User: The target is maltose acetyltransferase from Corynebacterium, possibly just one domain of it: MIASAGWEIAHPIVVGKQAWLGAGVIVLPGVTIGERAVIGAGSVVTHDIPDDTIAYGNPARVIRTANPHTTYEL

The starting binder is a nanobody: QVQLVESGGGLVQAGGSLRLSCAASRSDFSIDAFGWYRQAPGKQRELVADIIVGIPPRYADSVKGRFTIARDNAKNTAYLQMNSLKPEDTAVYYCNAISLRGGRRELWGQGTQVTVSS

Here is the predicted structure of the unmutated complex.
Amino acid sequence: MIASAGWEIAHPIVVGKQAWLGAGVIVLPGVTIGERAVIGAGSVVTHDIPDDTIAYGNPARVIRTANPHTTYEL
Amino acid sequence: QVQLVESGGGLVQAGGSLRLSCAASRSDFSIDAFGWYRQAPGKQRELVADIIVGIPPRYADSVKGRFTIARDNAKNTAYLQMNSLKPEDTAVYYCNAISLRGGRRELWGQGTQVTVSS
Repeated sequence: MIASAGWEIAHPIVVGKQAWLGAGVIVLPGVTIGERAVIGAGSVVTHDIPDDTIAYGNPARVIRTANPHTTYEL
Repeated sequence: QVQLVESGGGLVQAGGSLRLSCAASRSDFSIDAFGWYRQAPGKQRELVADIIVGIPPRYADSVKGRFTIARDNAKNTAYLQMNSLKPEDTAVYYCNAISLRGGRRELWGQGTQVTVSS
């Protein structure tokens, strides 16, 4: 039997509607970023991030929930 | 042990300004997020503004354009500049800080009263 060493397995990345990712965010394979989630700049996302949360760091961890009655100052 | 020390509250007439300060008692304590919350009598505590590392500052819709949050990383201190104050801004204002170093730790200040008279 001849075995192939070039075999690949896909681990999709899912980014929910209205998610916001800061500059330089790295998302690992297989991660889901929830709807309206906010990922701080420079973060490394290694695990799923729930909907309506704010995460930061390496590894990214949830800091707070997103508040629907708040607005970012850009 | 780290504590948050709030200052700058008081009585002010409508249209006036106040500046709240919130200092962490240790400068070597890593803070990843500062926030200001407020609670009026008979109401739930609500987020007023926060500043999270790597994310633009956030404001409650009711204070946007009037309040500004800032932080001084060297002093481990957050500020809330409150302009154009209204009677509905009357509340106890609480500082909140979150550190992610070594696990998530959340700190609350004792609160400072802000009273806006008409």

How does it sit on the target?

Expert: The structures and every effect on binding are computed predictions, not measurements. Numbering is sequential along each chain, not by an antibody scheme.

CDR2 supplies much of the interface. Binder residues 52 to 56 lie against a largely hydrophobic surface including target Trp20, Val38, Ile54, Tyr56 and Tyr72. Binder Pro57, Tyr59 and framework Asp61 make backbone hydrogen bonds along the target's C-terminal stretch. Binder Asp50 forms a salt bridge with target Arg64, and CDR3 covers target Ile63. Each candidate is compared with the parent sequence, the best design so far.

User: What happens to binding in the I55A variant?

Expert: It likely goes down. Binder Ile55, in CDR2, rests against target Val38, Gly40 and Tyr72. With alanine, no reliable binding position emerges. A lone methyl group probably fills too little of this hydrophobic patch.

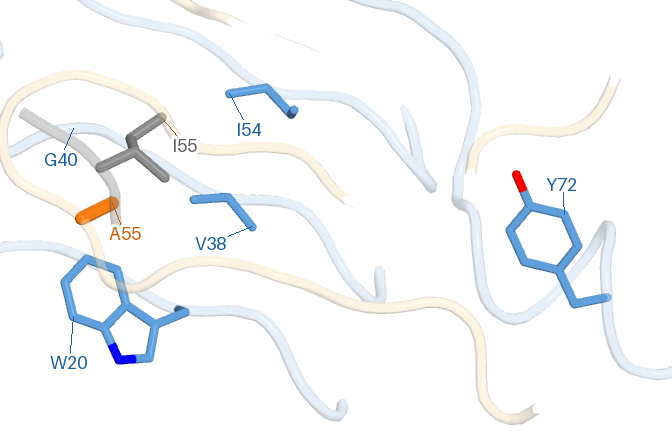
I55A near target Val38, Gly40 and Tyr72, with the old side chain gray, the new one orange and target residues blue. Here and below, any dashes link polar atoms that lie close in one sampled model; only those that persist from model to model count as bonds in the text.

User: Does Y59V weaken or strengthen binding?

Expert: It is predicted to strengthen it. Like the tyrosine, Val59 in CDR2 hydrogen-bonds backbone to backbone with target Thr71 and touches Glu73, while binder Asp61 gains contact with target Thr70. Valine suits extended backbones, but the contacts leave the gain largely unexplained. This candidate becomes the parent sequence.

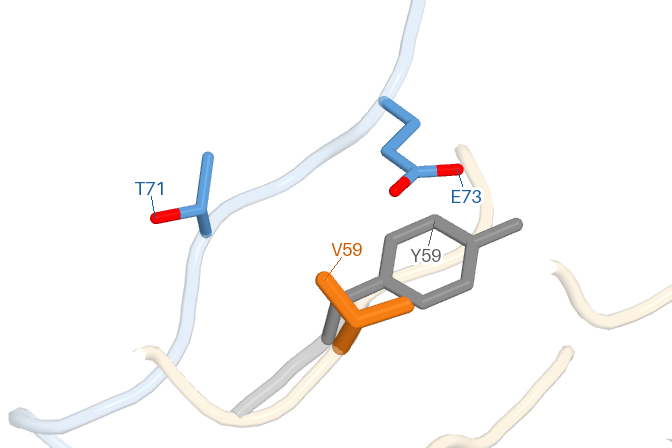
Y59V beside target Thr71 and Glu73.

User: How would you rate I55P?

Expert: Very harmful to binding, most likely. Isoleucine's fit against target Val38, Gly40 and Tyr72 gives way to an uncertain placement of the binder. Proline has less reach and constrains the backbone, which may distort CDR2. Ile55 stays.

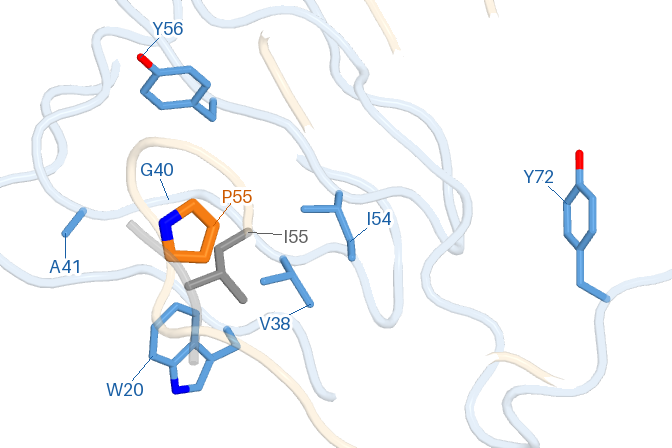
I55P with target Val38, Gly40 and Tyr72.

User: Does R58F give stronger binding than the parent sequence?

Expert: No, predicted binding weakens. Binder Arg58, in CDR2, touches target Thr70 and Tyr72 and hydrogen-bonds to the Thr65 backbone. Phenylalanine keeps the packing but cannot make that bond. Binder Pro57 and Val59 also lose their backbone bonds to target Glu73 and Thr71, suggesting that the rigid ring disturbs the pairing of the chains. Arg58 stays.

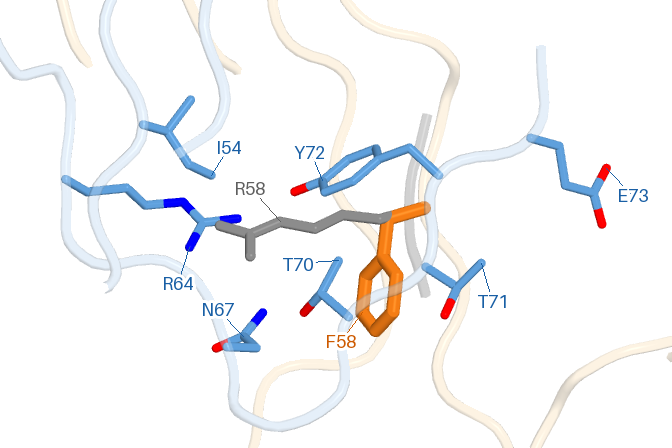
R58F among target Arg64, Thr70 and Tyr72.

User: What happens with A33S, I55V, R58M and I98V together?

Expert: Binding likely stays put. Ser33 in CDR1 still touches target Ile63. Val55 keeps target Val38 and Tyr72 but loses Gly40, and Met58 keeps arginine's packing without its hydrogen bond. Val98 in CDR3 holds target Ile63 but no longer reaches Arg64, which also loses binder Asp50's packing and Asn96's hydrogen bond. Binder Arg104 gains a bond to the target Val62 backbone. Gains and losses may cancel, and the parent sequence stands.

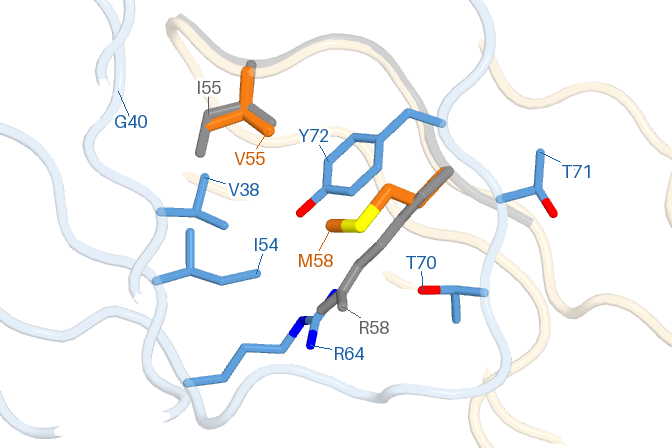
R58M and I55V near target Val38, Thr70 and Tyr72.

User: Do V53M, I55V, R58S and L100V weaken or strengthen binding?

Expert: They are expected to strengthen it. Met53 in CDR2 stays on target Tyr56, which binder Asp32 now touches too. Val55 holds target Val38 and Tyr72, while Ser58 keeps only Tyr72. In CDR3, Val100 lies against target Arg61 and Ile63, giving up leucine's Tyr56 contact and backbone bond to Arg61.

Flexible methionine may suit the aromatic ring, and serine may ease crowding, but no mutation can be credited alone. All four enter the parent sequence.

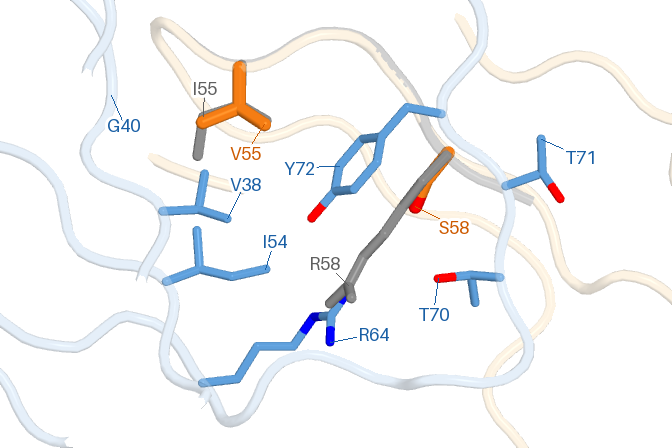
R58S and I55V near target Val38, Thr70 and Tyr72.

User: How do M53P, P57I, V59Y and V100L rate as a set?

Expert: Harmful, most likely. Pro53 still touches target Tyr56, but binder Asp32 no longer does. Ile57 and Tyr59 preserve the backbone bonds to target Glu73 and Thr71, and Leu100 adds one to Arg61. So little is lost that the contacts hardly explain the decline. None of these carries forward.

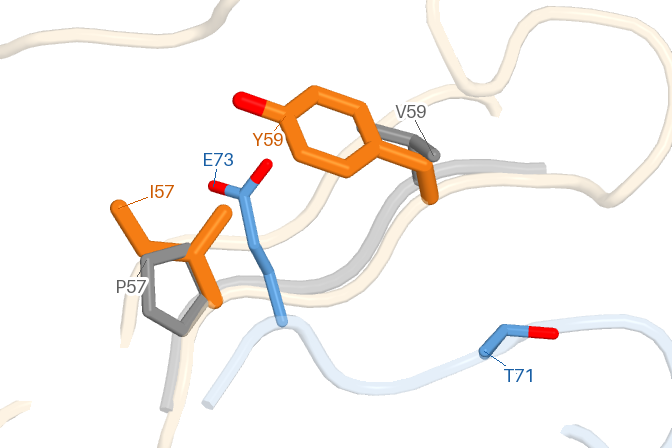
V59Y and P57I alongside target Thr71 and Glu73.

User: Does combining D50Y, G54I, P57Y and S58D bring stronger binding?

Expert: No, predicted binding is far weaker, with no dependable docking. In the parent sequence, Asp50 pairs with target Arg64, Gly54 and Pro57 bond to the backbones of target Ala41 and Glu73, and Ser58 touches target Tyr72. Tyrosine cannot replace the salt bridge, and isoleucine may strain the loop where glycine sat, but the blame cannot be divided.

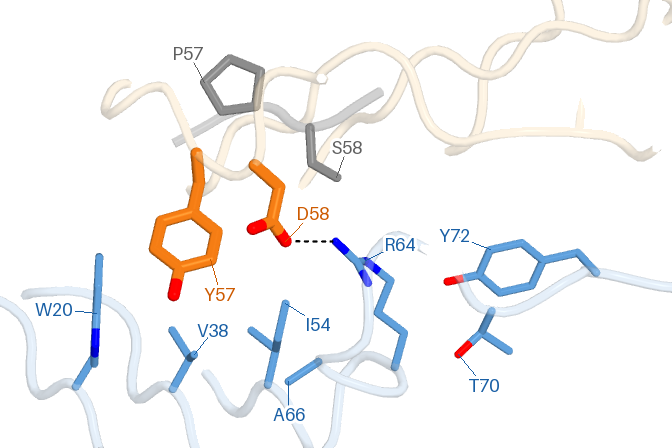
P57Y and S58D with target Arg64, Thr70 and Tyr72.

User: What happens to binding with I52W, M53W, P57H and S58L?

Expert: It likely drops sharply. Binder Ile52 normally nestles against target Ile54 and Ile63, Met53 against Tyr56, Pro57 by Glu73 and Ser58 against Tyr72. This candidate has no trustworthy bound arrangement. Adjacent tryptophans may overcrowd CDR2, though any of these mutations could contribute. The parent sequence stays.

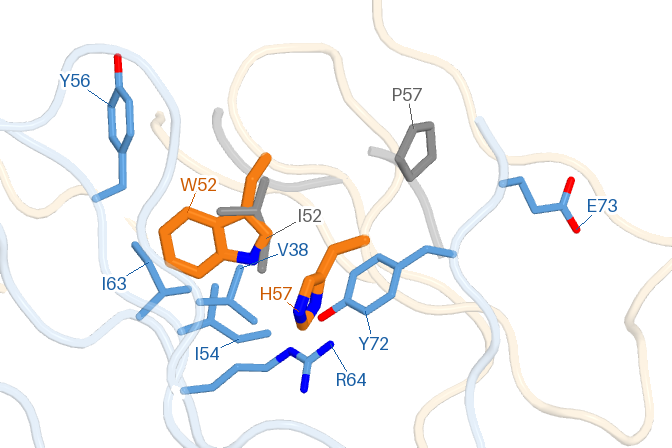
I52W and P57H laid onto the parent sequence's pose, near target Ile54, Ile63 and Glu73.

User: Do A33I and G54Y weaken or strengthen binding?

Expert: They weaken it greatly, by prediction. Ala33 only grazes target Ile63, whereas Ile33 presses on Ile63 and Arg64. Binder Tyr54 keeps the backbone bond to target Ala41 and adds contact with Gly40 and Tyr56. However, binder Ile52 and Ile98 lose target Ile63, and binder Pro56 loses target Tyr72. The added bulk seems to displace established packing, so neither is kept.

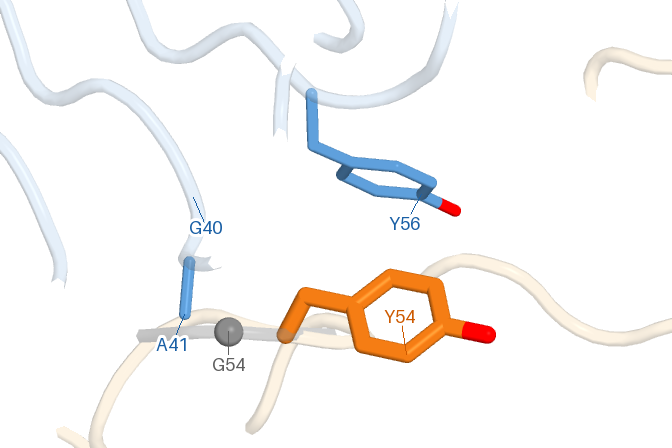
G54Y beside target Gly40, Ala41 and Tyr56.

User: How would you rate P57I with V59Y?

Expert: Beneficial, most likely. Both positions keep their backbone bonds, to target Glu73 and Thr71 respectively. Binder Leu47 gains contact with target Thr70, Asp50 regains packing on target Arg64, and binder Lys64 bonds to the target Tyr72 backbone, though Asp61 stops packing against target His69. Replacing proline may let the backbone settle better along the target.

The pair joins the parent sequence. It also appeared in the weaker candidate containing M53P and V100L, which implicates one or both of those.

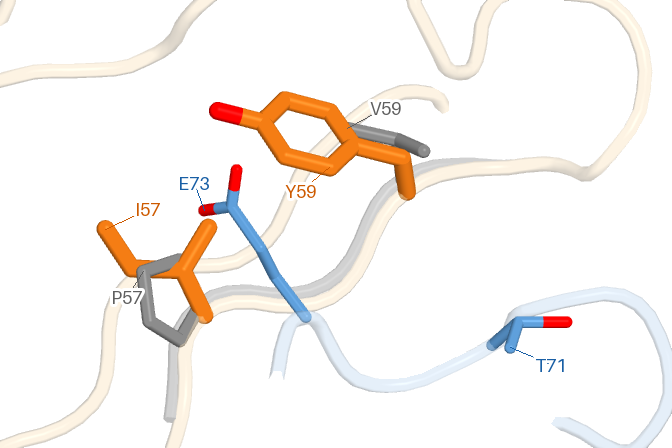
V59Y and P57I next to target Thr71 and Glu73.

User: Do D50S, P56K, I57T and V100M bind more strongly than the parent sequence?

Expert: No, binding is expected to be much weaker, and the binder's position becomes unclear. Ser50 lacks the charge to pair with target Arg64. Lys56 puts a charge where proline fits against target Trp20, Tyr72 and Leu74. Both are plausible causes, but they cannot be separated from the changes to Ile57, by target Glu73, and Val100, by target Arg61 and Ile63. All are dropped.

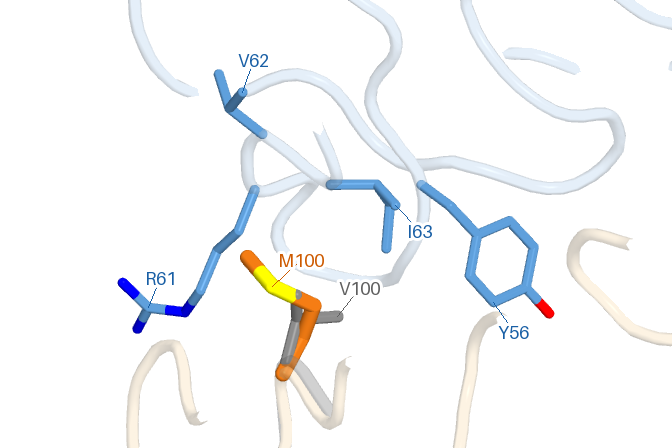
V100M laid onto the parent sequence's pose, near target Arg61 and Ile63.

User: What happens to binding in the F34A variant?

Expert: It likely goes down. Position 34 in CDR1 only brushes target Arg64 with either residue. Binder Asp61 loses its backbone bond to target His69, while Val100 gains contact with target Tyr56. This phenylalanine probably points into the nanobody's core, so removing it may loosen support for the loops. Phe34 stays.

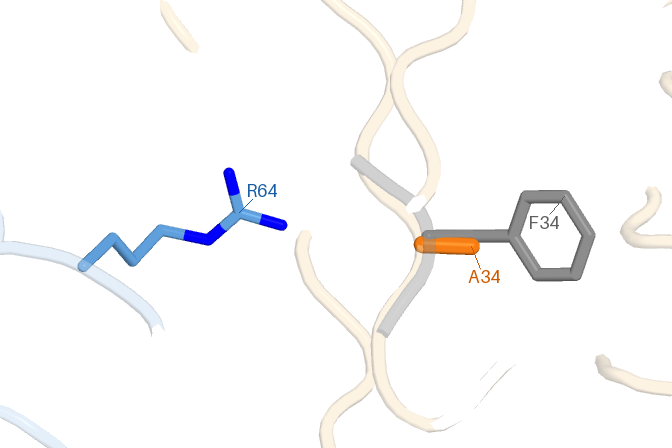
F34A near target Arg64.

User: Does G103Q weaken or strengthen binding?

Expert: Neither; predicted binding is about steady. Gly103 in CDR3 skims target Arg61, and glutamine finds no lasting partner. Binder Lys64 and Val100 lose hydrogen bonds to target Tyr72 and Arg61, apparently at little cost. The position looks peripheral, and the parent sequence keeps glycine.

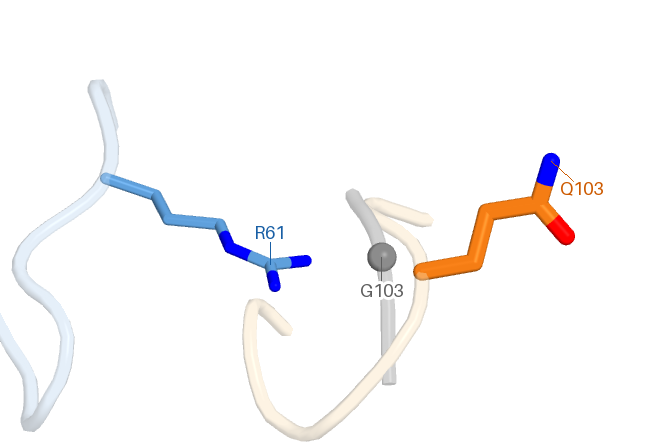
G103Q near target Arg61.

User: How do S30R, F34M, M53P and V100L rate together?

Expert: Very harmful, most likely. Position 30 in CDR1 has no stable target contact before or after, and Met34 loses the faint touch on target Arg64. Pro53 and Leu100 keep their predecessors' contacts. Elsewhere, binder Asp32 leaves target Tyr56, and target Arg64 loses binder Tyr37's hydrogen bond and Asp50's packing. M53P and V100L again accompany a decline, though altering Phe34 may contribute. The parent sequence stands.

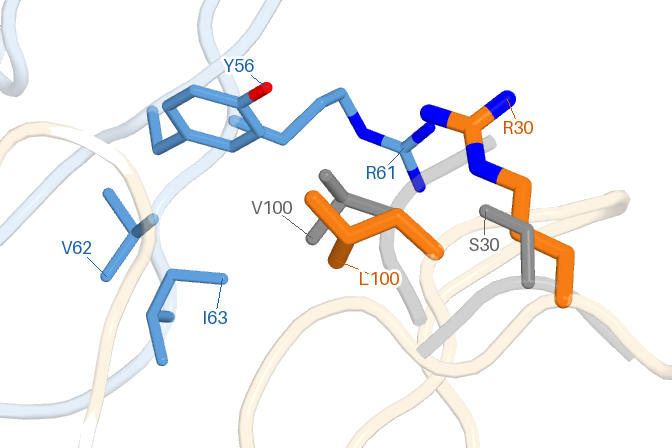
V100L and S30R, with target Tyr56, Arg61 and Ile63.

User: Does G35A bring stronger binding than the parent sequence?

Expert: No, predicted binding roughly matches it. Glycine and alanine at this CDR1 position both make only glancing contact with target Arg64. There seems to be room for a methyl group but nothing to gain, so Gly35 stays.

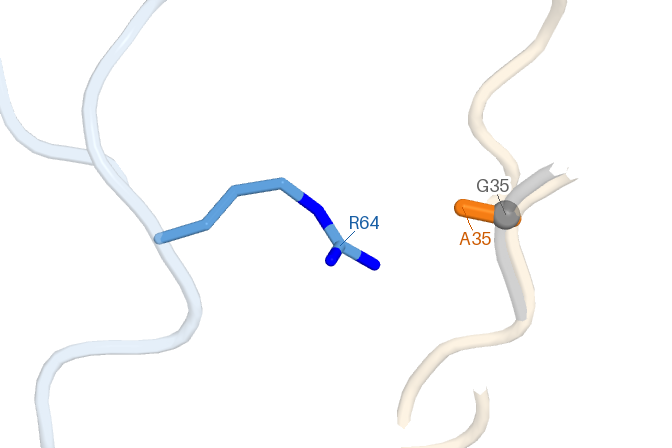
G35A near target Arg64.

User: What happens to binding with Y59K?

Expert: It likely falls steeply. Binder Tyr59 bonds to the target Thr71 backbone and leans on Glu73. Lysine might seem a good partner for that glutamate, yet no convincing complex results. Tyrosine and valine both favor extended strands, and flexible, charged lysine may support the backbone pairing less well. Tyr59 stays.

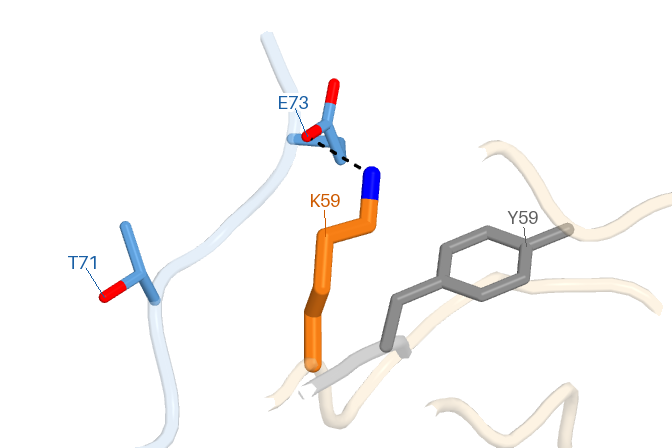
Y59K beside target Thr71 and Glu73.

User: Which design is best overall?

Expert: The one carrying V53M, I55V, P57I, R58S and L100V, with position 59 back at tyrosine. Its interface is confidently modelled, and its predicted binding is far better than the starting design's.

Its sequence is: QVQLVESGGGLVQAGGSLRLSCAASRSDFSIDAFGWYRQAPGKQRELVADIIMGVPISYADSVKGRFTIARDNAKNTAYLQMNSLKPEDTAVYYCNAISVRGGRRELWGQGTQVTVSS

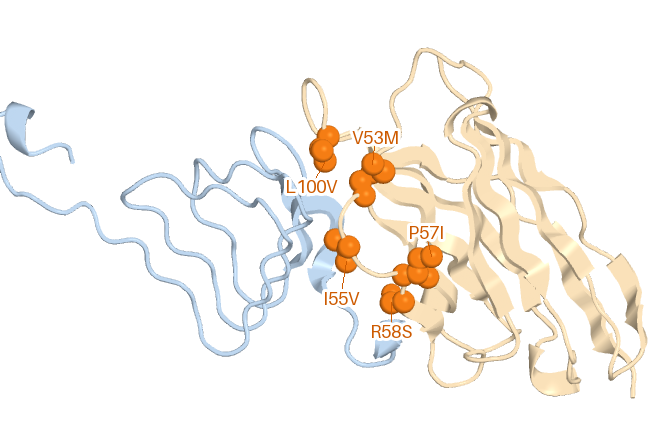
The final complex, with the target pale blue, the binder pale orange and side chains that differ from the start as orange spheres.

User: What does this target want from a binder?

Expert: The predictions favor a closely fitting CDR2. Binder position 55 wants isoleucine or valine against target Val38 and Tyr72. The best design also places Ile52 on target Ile54 and Ile63, Met53 on target Tyr56, and Pro56 among target Trp20, Tyr72 and Leu74, with small residues at 54 and 58.

They also favor backbone pairing with target Glu73 and Thr71, through binder Ile57 and an uncharged, strand-forming tyrosine or valine at 59. Around target Arg64 and Ile63, they support keeping the binder's acidic Asp50 and aliphatic Ile98 and Val100, with Phe34 as likely structural support.

They disfavor alanine or proline at 55, phenylalanine at 58, lysine at 59 and alanine at 34. Combinations that crowd positions 52 to 54, remove Asp50's charge or pair Pro53 with Leu100 also fare poorly, though the individual mutations are not isolated. Extra contacts appear to help only when the existing packing and backbone pairing survive.